Scientist: The target is the DIX domain of mouse Axin-1: CDSIVVAYYFCGEPIPYRTLVRGRAVTLGQFKELLTKKGSYRYYFKKVSDEFDCGVVFEEVREDEAVLPVFEEKIIGKVEKVD

The starting antibody Fv, numbered sequentially along each chain, is: VH: EVQLVESGGGLVQPGGSLRLSCAASGFKLKYHAMNWVRQAPGKGLEWVGEILNDGNVPTTHYAESVKGRFTISRDDSKNSLYLQMNSLKTEDTAVYYCARIPLADSPHPFSEDNEAPWGQGTTVTVSS VL: DIVMTQTPLSLSVTPGQPASISCKSSQSLLFENEFTLLNWVLQKPGQSPQRLIYEASIRASGVPDRFSGSGSGTDFTLKISRVEAEDVGVYYCMQLLSPPTFGQGTKLEIK

The predicted pose of the binder on its target:
């Protein structure tokens, strides 16, 4: 598929924001451009992991060039404010 | 502000080659899918092809009318998009635009919409 | 490819009167039961194209609210509630589902 649904929870809000991106991969830098909010944030993305019993984690991504993890063909993010 | 500027158009004979350039400013090309669209004299808009944002060897797609003759590439260090046109035909005569065409809005409330710039176009004439 | 059919292809309107342009697609433009991948684009005389409407109904920044888009599935409409002289140009619908295709264009002129 050449388009990816991108969803994220912003600063503890319970209903995620959703959009659609043309491409097979999304980097953190591209995700930040979608957000268009000023401020300092930390960015976490859902992925499959075998480190915990639930098999799912939110991995922090810090590098703008890093390709974001994909979970069930979507990018599912959590954005938290830095204070 | 985001901006796209095409260049490299000109007069070329059938069977010839030409390379078009599209310089981007105000955003990083490598983070976005980019498109070439053309318009023959007195005609409507026709999509030519796209280059996706998917790593070191980006995926490209082309309209059937240009497949095998045109190649889209980009140079991230110059923030520039290219259209290499080979085996040109008279029906390739057109104004060529580069464009960023987002699929959806920026999702956050009160954020500005995703910008969708088109360049001013560069003219290609294929004639004997 | 998805075929986009516009009607009418030409439209002559008295200033201050409404205008309506229809666009029909050969298949549904709904993606993931959520996103309707249809744009309206205006090309004014001597200018490059510019986006008016995206996601079938959302006005782009700077587009006057006399422009509205509607429709779903395969049938879409662009309406101008009160045509002004600056609205002259060619209007295209464009699908973005895959691969992108345009309608034939609708030329709007002032009567």
């Amino acid at each position: 598929c050449d388009s990816i649904v991108v969803a994220y929870y912003f600063c503890g809000e319970p209903i995620p924001y959703r959009t659609l991106v043309r491409g097979r991969a999304v980097t953190l830098g591209q995700f930040k451009e979608l957000l268009t909010k000023k401020g300092s944030y930390r960015y976490y993305f859902k992925k499959v992991s075998d480190e915990f019993d639930c098999g799912v984690v939110f991995e922090e991504v810090r590098e703008d060039e890093a390709v974001l993890p994909v979970f069930e063909e979507k990018i599912i993010g959590k954005v938290e404010k830095v204070d | 502000e985001v901006q796209l500027v095409e260049s490299g158009g000109g007069l070329v004979q059938p069977g010839g080659s030409l390379r078009l350039s599209c310089a981007a400013s105000g955003f990083k090309l490598k983070y976005h899918a980019m498109n070439w669209v053309r318009q023959a004299p007195g005609k409507g808009l026709e999509w030519v092809g796209e280059i996706l944002n998917d790593g070191n060897v980006p995926t490209t797609h082309y309209a059937e009318s240009v497949k095998g003759r045109f190649t889209i590439s980009r140079d991230d260090s110059k923030n520039s998009l290219y259209l290499q046109m080979n085996s040109l035909k008279t029906e390739d005569t057109a104004v060529y635009y580069c464009a960023r065409i987002p699929l959806a809005d920026s999702p956050h409330p009160f954020s500005e919409d995703n910008e969708a710039p088109w360049g001013q176009g560069t003219t290609v004439t294929v004639s004997s | 490819d998805i075929v986009m059919t516009q009607t009418p292809l030409s439209l002559s309107v008295t200033p201050g009167q409404p205008a309506s342009i229809s666009c029909k697609s050969s298949q549904s433009l709904l993606f993931e039961n959520e996103f309707t991948l249809l744009n309206w684009v205006l090309q004014k005389p001597g200018q490059s194209p510019q986006r008016l409407i995206y996601e079938a109904s959302i006005r782009a920044s700077g587009v006057p609210d006399r422009f509205s888009g509607s429709g779903s599935g395969t049938d879409f409409t662009l309406k101008i509630s009160r045509v002004e002289a600056e609205d002259v140009g060619v209007y295209y619908c464009m699908q973005l589902l895959s691969p992108p295709t345009f309608g034939q264009g609708t030329k709007l002129e002032i009567k």

Colleague: The structures are modeled, and every binding effect is a prediction from them rather than a measurement.

Scientist: What does VH E50Q + VH P107L do?

Colleague: This mutant is predicted to bind more weakly, so the start remains the baseline. In CDR-H2, VH E50 forms a salt bridge with target R22, which neutral glutamine can only rest against. In CDR-H3, VH P107 nestles among target Y8, Y17, R18, T19 and L34, whereas leucine just grazes Y17 and R18. Either loss could be responsible.

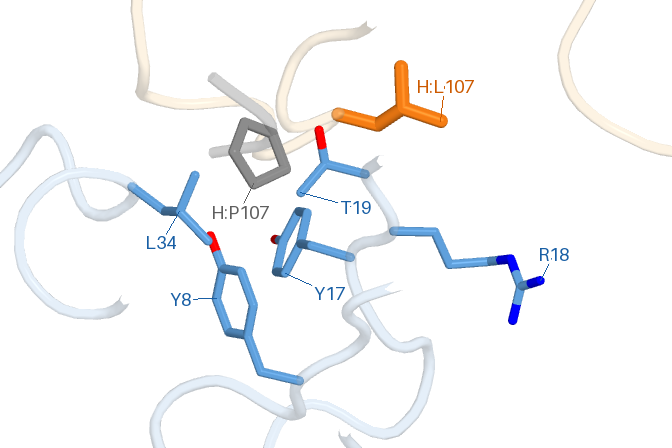
VH P107L is shown with the old side chain gray, the new one orange, and target Y8, Y17, R18, T19 and L34 blue. In every panel, a dashed line is a polar contact in that particular model; the description keeps to bonds found in a majority of the models.

Scientist: And VH N56G + VH D113N?

Colleague: The pair is expected to enhance affinity and becomes the baseline. Neither original residue holds a steady contact. The CDR-H2 glycine brushes target T27 and Q30, while VH N113 in CDR-H3 hydrogen-bonds to both the side chain and backbone of target E33. An amide can donate hydrogen bonds where aspartate would be repelled, a plausible benefit, though the glycine may also contribute.

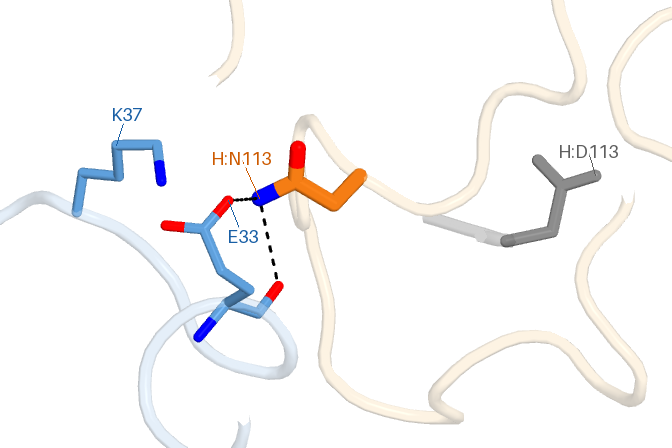
VH D113N appears near target E33 and K37, with the old binder laid onto the new pose.

Scientist: How about VH Y31D + VH P107N?

Colleague: It is predicted to be deleterious and is dropped. VH Y31 in CDR-H1 lies across target G29, Q30 and E33 and hydrogen-bonds to target E65. Aspartate covers less of that helix, loses the bond and puts a negative charge beside target E33. Asparagine at VH 107 still meets target Y17, so the clearer contact loss is at VH 31.

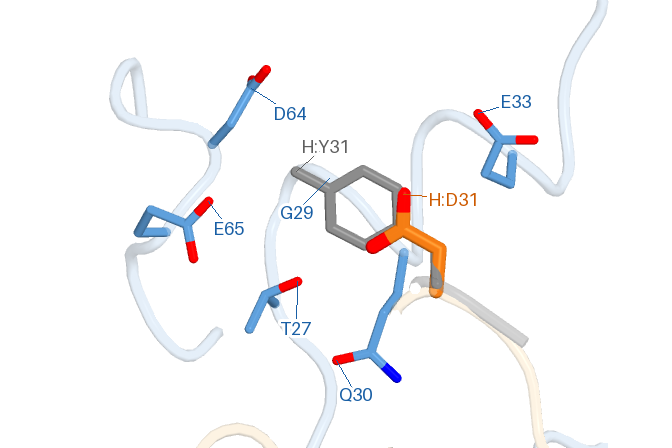
VH Y31D is shown beside target G29, Q30, E33 and E65.

Scientist: What happens with VH H32F + VL P99L?

Colleague: The mutant is predicted to bind slightly more tightly, and both swaps join the baseline. The CDR-H1 phenylalanine stays against target E33 but gives up histidine's hydrogen bond. The CDR-L3 leucine lightly touches target R22, where proline had no steady contact. These modest changes don't clearly explain the gain.

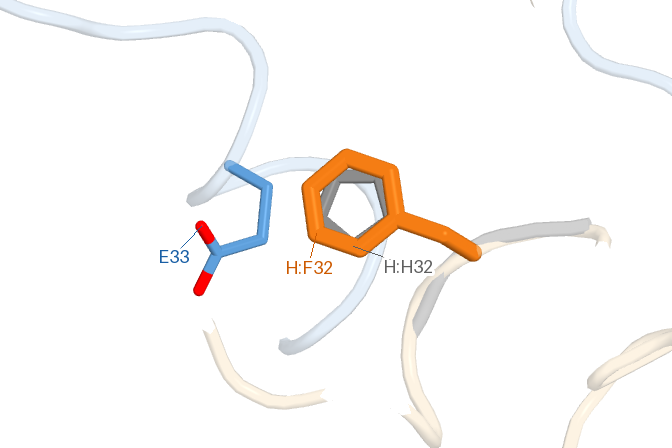
VH H32F is shown next to target E33.

Scientist: What about VH S106V + VL L37V?

Colleague: That is predicted to be neutral, and the baseline stands. In CDR-H3, VH 106 trades a hydrogen bond to the backbone of target L34 for nonpolar contact with the same residue, perhaps an even exchange. In CDR-L1, VL 37 only skims target L20 with either side chain.

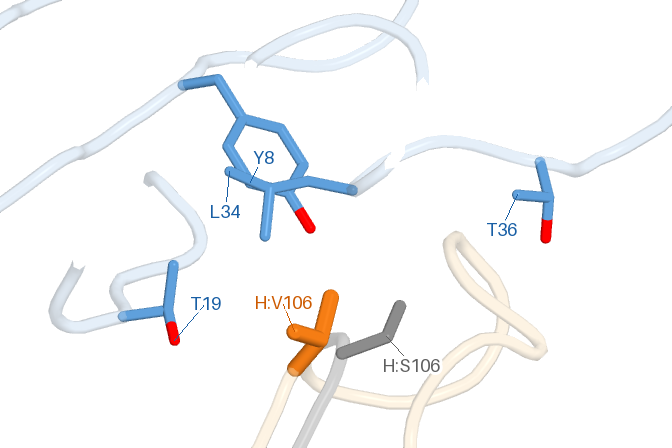
VH S106V is drawn with target Y8, T19, L34 and T36.

Scientist: How does VH P107T + VL E34Y fare?

Colleague: It is expected to reduce affinity slightly, so neither swap stays. Threonine keeps only a faint touch on target Y17 and R18, where proline lay along the strand through target T19. In CDR-L1, tyrosine leans on target R18 but cannot reproduce glutamate's salt bridge. New backbone hydrogen bonds from CDR-H3 to target T19 and T36 may soften the cost.

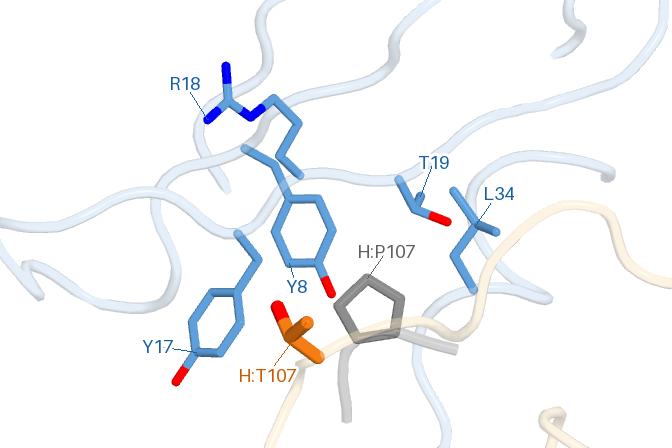
VH P107T is shown among target Y8, Y17, R18, T19 and L34.

Scientist: And VH D105G + VL E32D?

Colleague: Predicted affinity is about unchanged, and so the pair is set aside. VL E32 in CDR-L1 sits near the like charge of target E73, while the shorter aspartate contacts target V5 and forms a salt bridge with target K74. The CDR-H3 glycine makes a backbone hydrogen bond to target T19. However, that loop loses its bond to target L34 and its contact with target F10, possibly cancelling the gains.

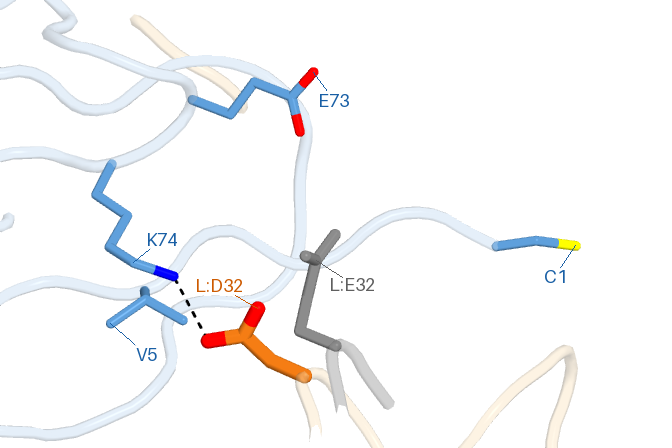
VL E32D is drawn with target V5, E73 and K74.

Scientist: What comes of VH D54V + VL E34Q?

Colleague: By the model, this mutant is less likely to bind, and it is discarded. In CDR-H2, valine touches target A25 but loses aspartate's hydrogen bond to the backbone of target R24. Glutamine reduces the salt bridge with target R18 to a hydrogen bond. VH K30 and VH Y31 also lose their links to target E65, so the cost may be spread across several loops.

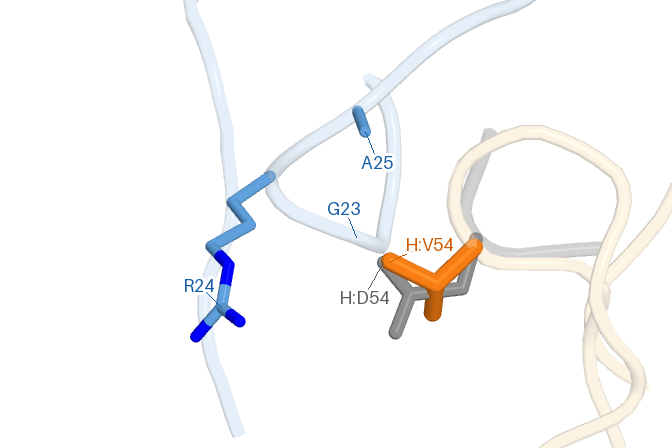
VH D54V is shown beside target G23, R24 and A25.

Scientist: What about VL E34W + VL L97R?

Colleague: The predicted effect is neutral, so the baseline holds. Tryptophan gives up the salt bridge but spreads over target V5, R18 and K74, and the CDR-L3 arginine newly grazes target C1. Broader contact, along with a new salt bridge from VH D54 to target R24, may compensate. The charge at VL 34 therefore looks replaceable in some settings.

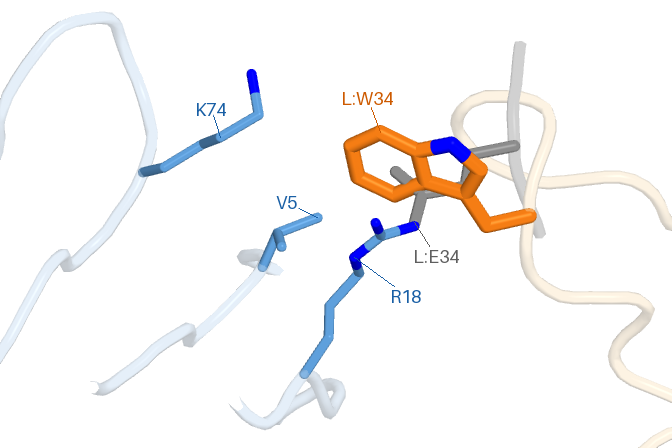
VL E34W is drawn with target V5, R18 and K74.

Scientist: And VH L103Y + VH P107V, both in CDR-H3?

Colleague: They are predicted to weaken binding and are not kept. VH L103 lies against target L20 and R22, whereas tyrosine hydrogen-bonds to that arginine but leaves the leucine. Valine retains just a trace of proline's strand contact, at target Y17. The new polar bond may not repay the lost nonpolar contact.

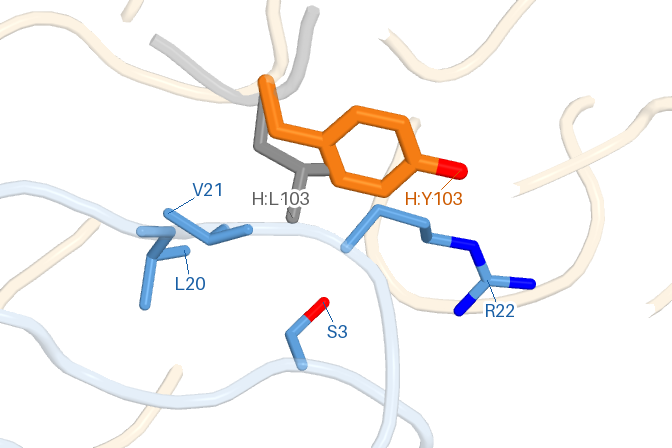
VH L103Y is shown with target S3, L20, V21 and R22.

Scientist: What does VH F32W + VH H108D do?

Colleague: It is predicted to be slightly deleterious, leaving the baseline in place. Tryptophan rests on target E33 as phenylalanine does, with no new partner. VH H108 in CDR-H3 fits among target Y8, F10, Y17 and L35. Aspartate keeps only the hydrogen bond to target Y8 and contact with Y17, although VH F110 picks up target F10, which may limit the damage.

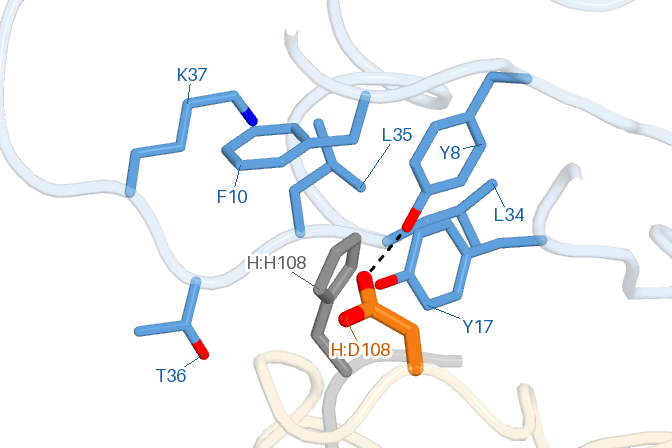
VH H108D is shown among target Y8, F10, Y17 and L35.

Scientist: How about VH H108D + VH F110D?

Colleague: This mutant is about as likely to bind as the baseline, by the model, and isn't adopted. VH D108 now sits against target L35 and T36, bonding to the latter's backbone. Nearby in CDR-H3, VH D110 loses phenylalanine's contact with target T36. VH S111 and VH N113 both gain contact with target L34, suggesting that the loop compensates by resettling.

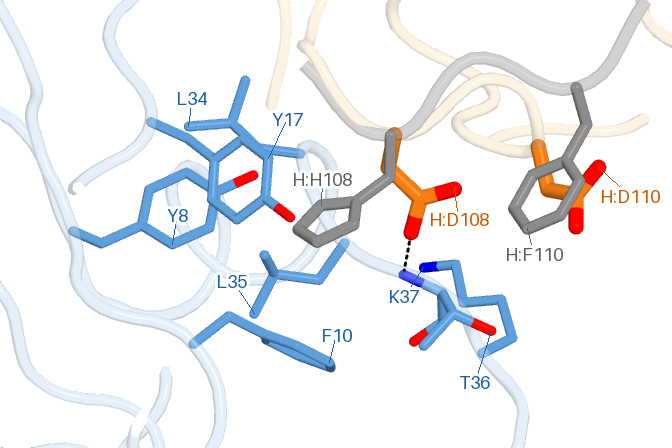
VH H108D + VH F110D is drawn with target Y8, F10, Y17, L35 and T36.

Scientist: And VH P107T + VH F110Y?

Colleague: That is expected to reduce affinity, and both swaps are dropped. Tyrosine reaches target F10, Y17 and K37 and adds backbone hydrogen bonds with target T36. But threonine has no steady contact in place of proline's, and VH H108 loses its bond to target Y8 and its contact with target F10. Gains at one position apparently fail to cover losses along the loop.

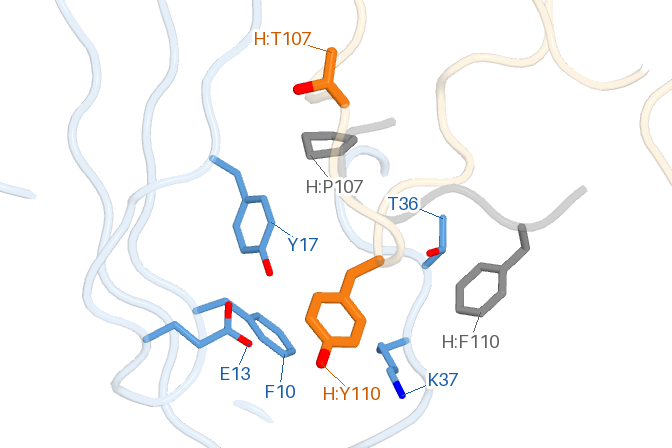
VH P107T + VH F110Y appears near target F10, Y17, T36 and K37, with the old binder laid onto the new pose.

Scientist: What happens with VH N53L + VH P107L?

Colleague: The mutant is predicted to bind more weakly, so the baseline stays. The CDR-H2 leucine preserves contact with target Q30 and bonds to it through the backbone. VH L107 keeps target Y17 but leaves R18 and T19, and CDR-H1 loses its links to target E65. Proline's rigid ring may shape CDR-H3 to the target strand, although its replacements all come with a second swap.

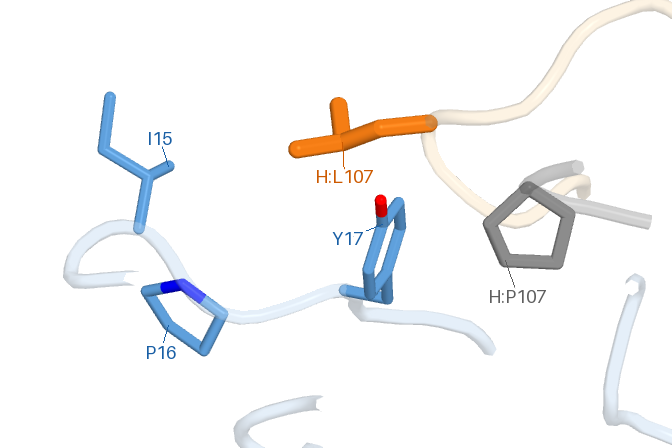
VH P107L appears near target I15, P16 and Y17, with the old binder laid onto the new pose.

Scientist: What about VH I101L + VH H108D?

Colleague: The pair is predicted to be deleterious and is left out. Of histidine's partners, aspartate retains only target Y17, and this time makes no hydrogen bond. VH S106 also loses its bond to target L34. Neither side chain at VH 101 steadily contacts the target, so any effect there is probably indirect, through the shape of CDR-H3.

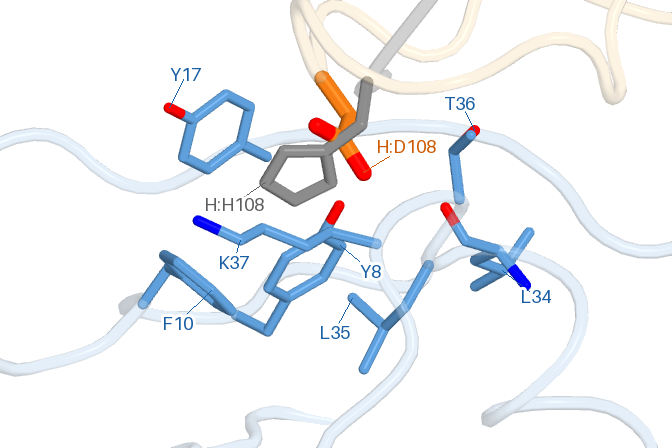
VH H108D is drawn beside target Y8, F10, Y17 and L35.

Scientist: How does VH Y31A + VL P100D fare?

Colleague: It is less likely to bind, by the model, and isn't carried forward. Alanine touches only target E33, giving up tyrosine's contacts with target G29 and Q30 and its bond to target E65. In CDR-L3, aspartate turns a glancing contact with target R22 into a salt bridge. Even with further salt bridges forming elsewhere, charge pairing seems unable to make up for the missing ring.

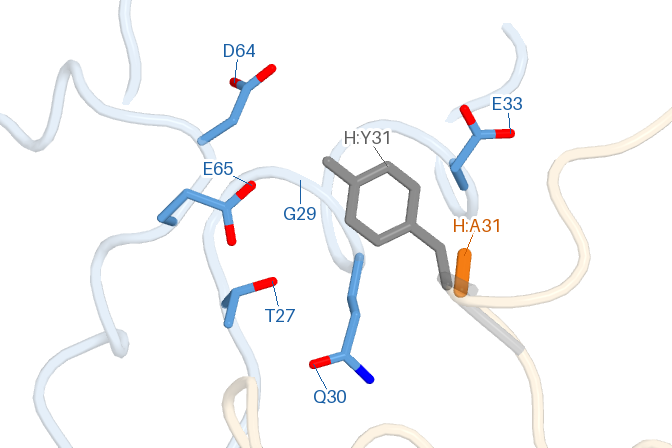
VH Y31A is shown with target G29, Q30, E33 and E65.

Scientist: And VH S106V + VL E32D?

Colleague: This mutant is predicted to bind more tightly and becomes the baseline. Valine again replaces serine's hydrogen bond with nonpolar contact on target L34. Aspartate again avoids target E73, touches target V5 and pairs with target K74, while VH A104 gains contact with target L20. Each swap appeared earlier in a neutral pair, so either they help together or their earlier partners masked a benefit.

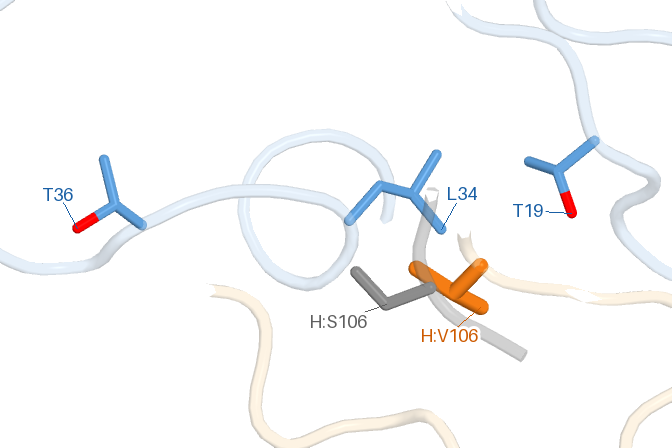
VH S106V is shown beside target T19, L34 and T36.

Scientist: What does VH K30N + VL L99Y do?

Colleague: It is expected to reduce affinity, so neither swap is kept. VH K30 in CDR-H1 forms a salt bridge with target E65, and the shorter, uncharged asparagine makes no steady contact. VH Y31 loses its bond to that glutamate too. Tyrosine keeps leucine's contact with target C1 and adds target R22, but VH E50 then lies less closely against that arginine.

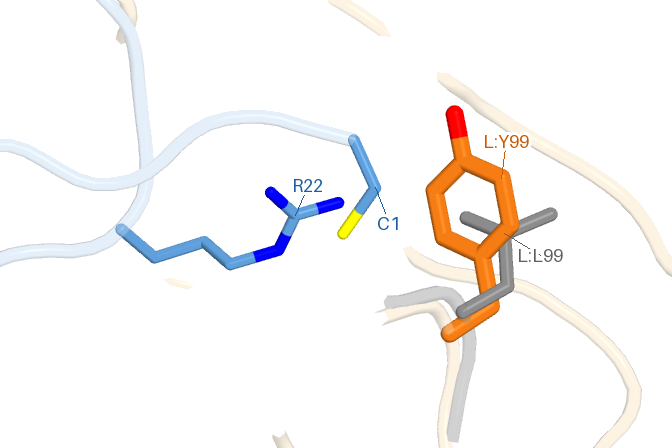
VL L99Y is drawn with target C1 and R22.

Scientist: How about VH E50Y + VH V106F?

Colleague: Weaker binding is predicted, and the baseline is unchanged. Tyrosine stays against target R22 without the salt bridge, as glutamine did earlier. Phenylalanine extends valine's contact from target L34 to T19, but the CDR-H1 links to target E65 disappear. Lost charge pairing is a plausible cause, though the extra bulk at VH 106 could also matter.

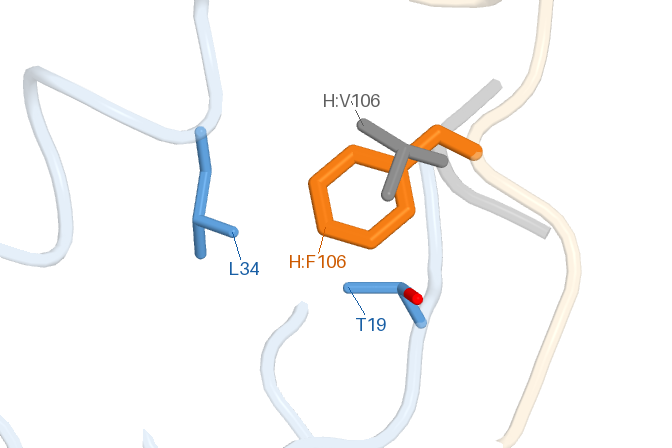
VH V106F is shown next to target T19 and L34.

Scientist: Which design is best overall?

Colleague: The one carrying VH H32F + VH N56G + VH S106V + VH D113N + VL E32D + VL P99L, which is predicted to bind far more tightly than the start, with a confidently modeled interface: VH: EVQLVESGGGLVQPGGSLRLSCAASGFKLKYFAMNWVRQAPGKGLEWVGEILNDGGVPTTHYAESVKGRFTISRDDSKNSLYLQMNSLKTEDTAVYYCARIPLADVPHPFSENNEAPWGQGTTVTVSS VL: DIVMTQTPLSLSVTPGQPASISCKSSQSLLFDNEFTLLNWVLQKPGQSPQRLIYEASIRASGVPDRFSGSGSGTDFTLKISRVEAEDVGVYYCMQLLSLPTFGQGTKLEIK

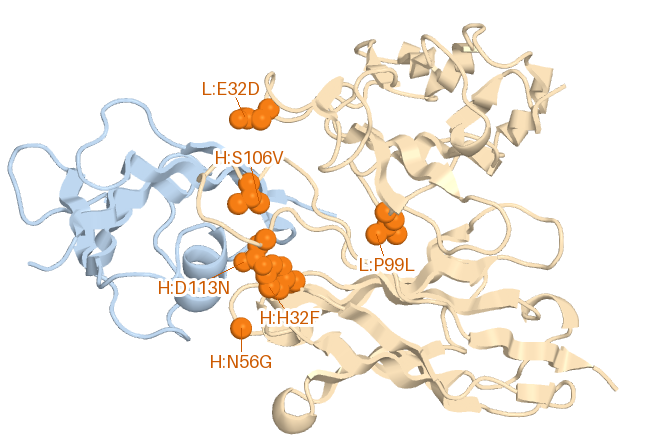
The whole final complex shows the target in pale blue and the binder in pale orange, with side chains that differ from the start as orange spheres.

Scientist: So what does this target want from a binder?

Colleague: The swaps come in pairs, so individual preferences are inferences. The predictions favor a CDR-H3 fitted closely to the target: leucine at VH 103 against target L20 and R22, valine at VH 106 on target L34, proline at VH 107 along target Y17 and R18, and histidine at VH 108 among the target's aromatic rings. On the target helix, they favor aromatics at VH 31 and VH 32, and a neutral hydrogen-bond donor at VH 113 for target E33.

Around those contacts, they favor matched charges: VH K30 with target E65, VH E50 with target R22, VL D32 with target K74 and, less strictly, VL E34 with target R18. They disfavor replacing VH P107, shrinking VH Y31, removing the charge at VH 30 or VH 50, and placing an acid beside target E33. A new contact is best judged alongside what the rest of the interface gives up.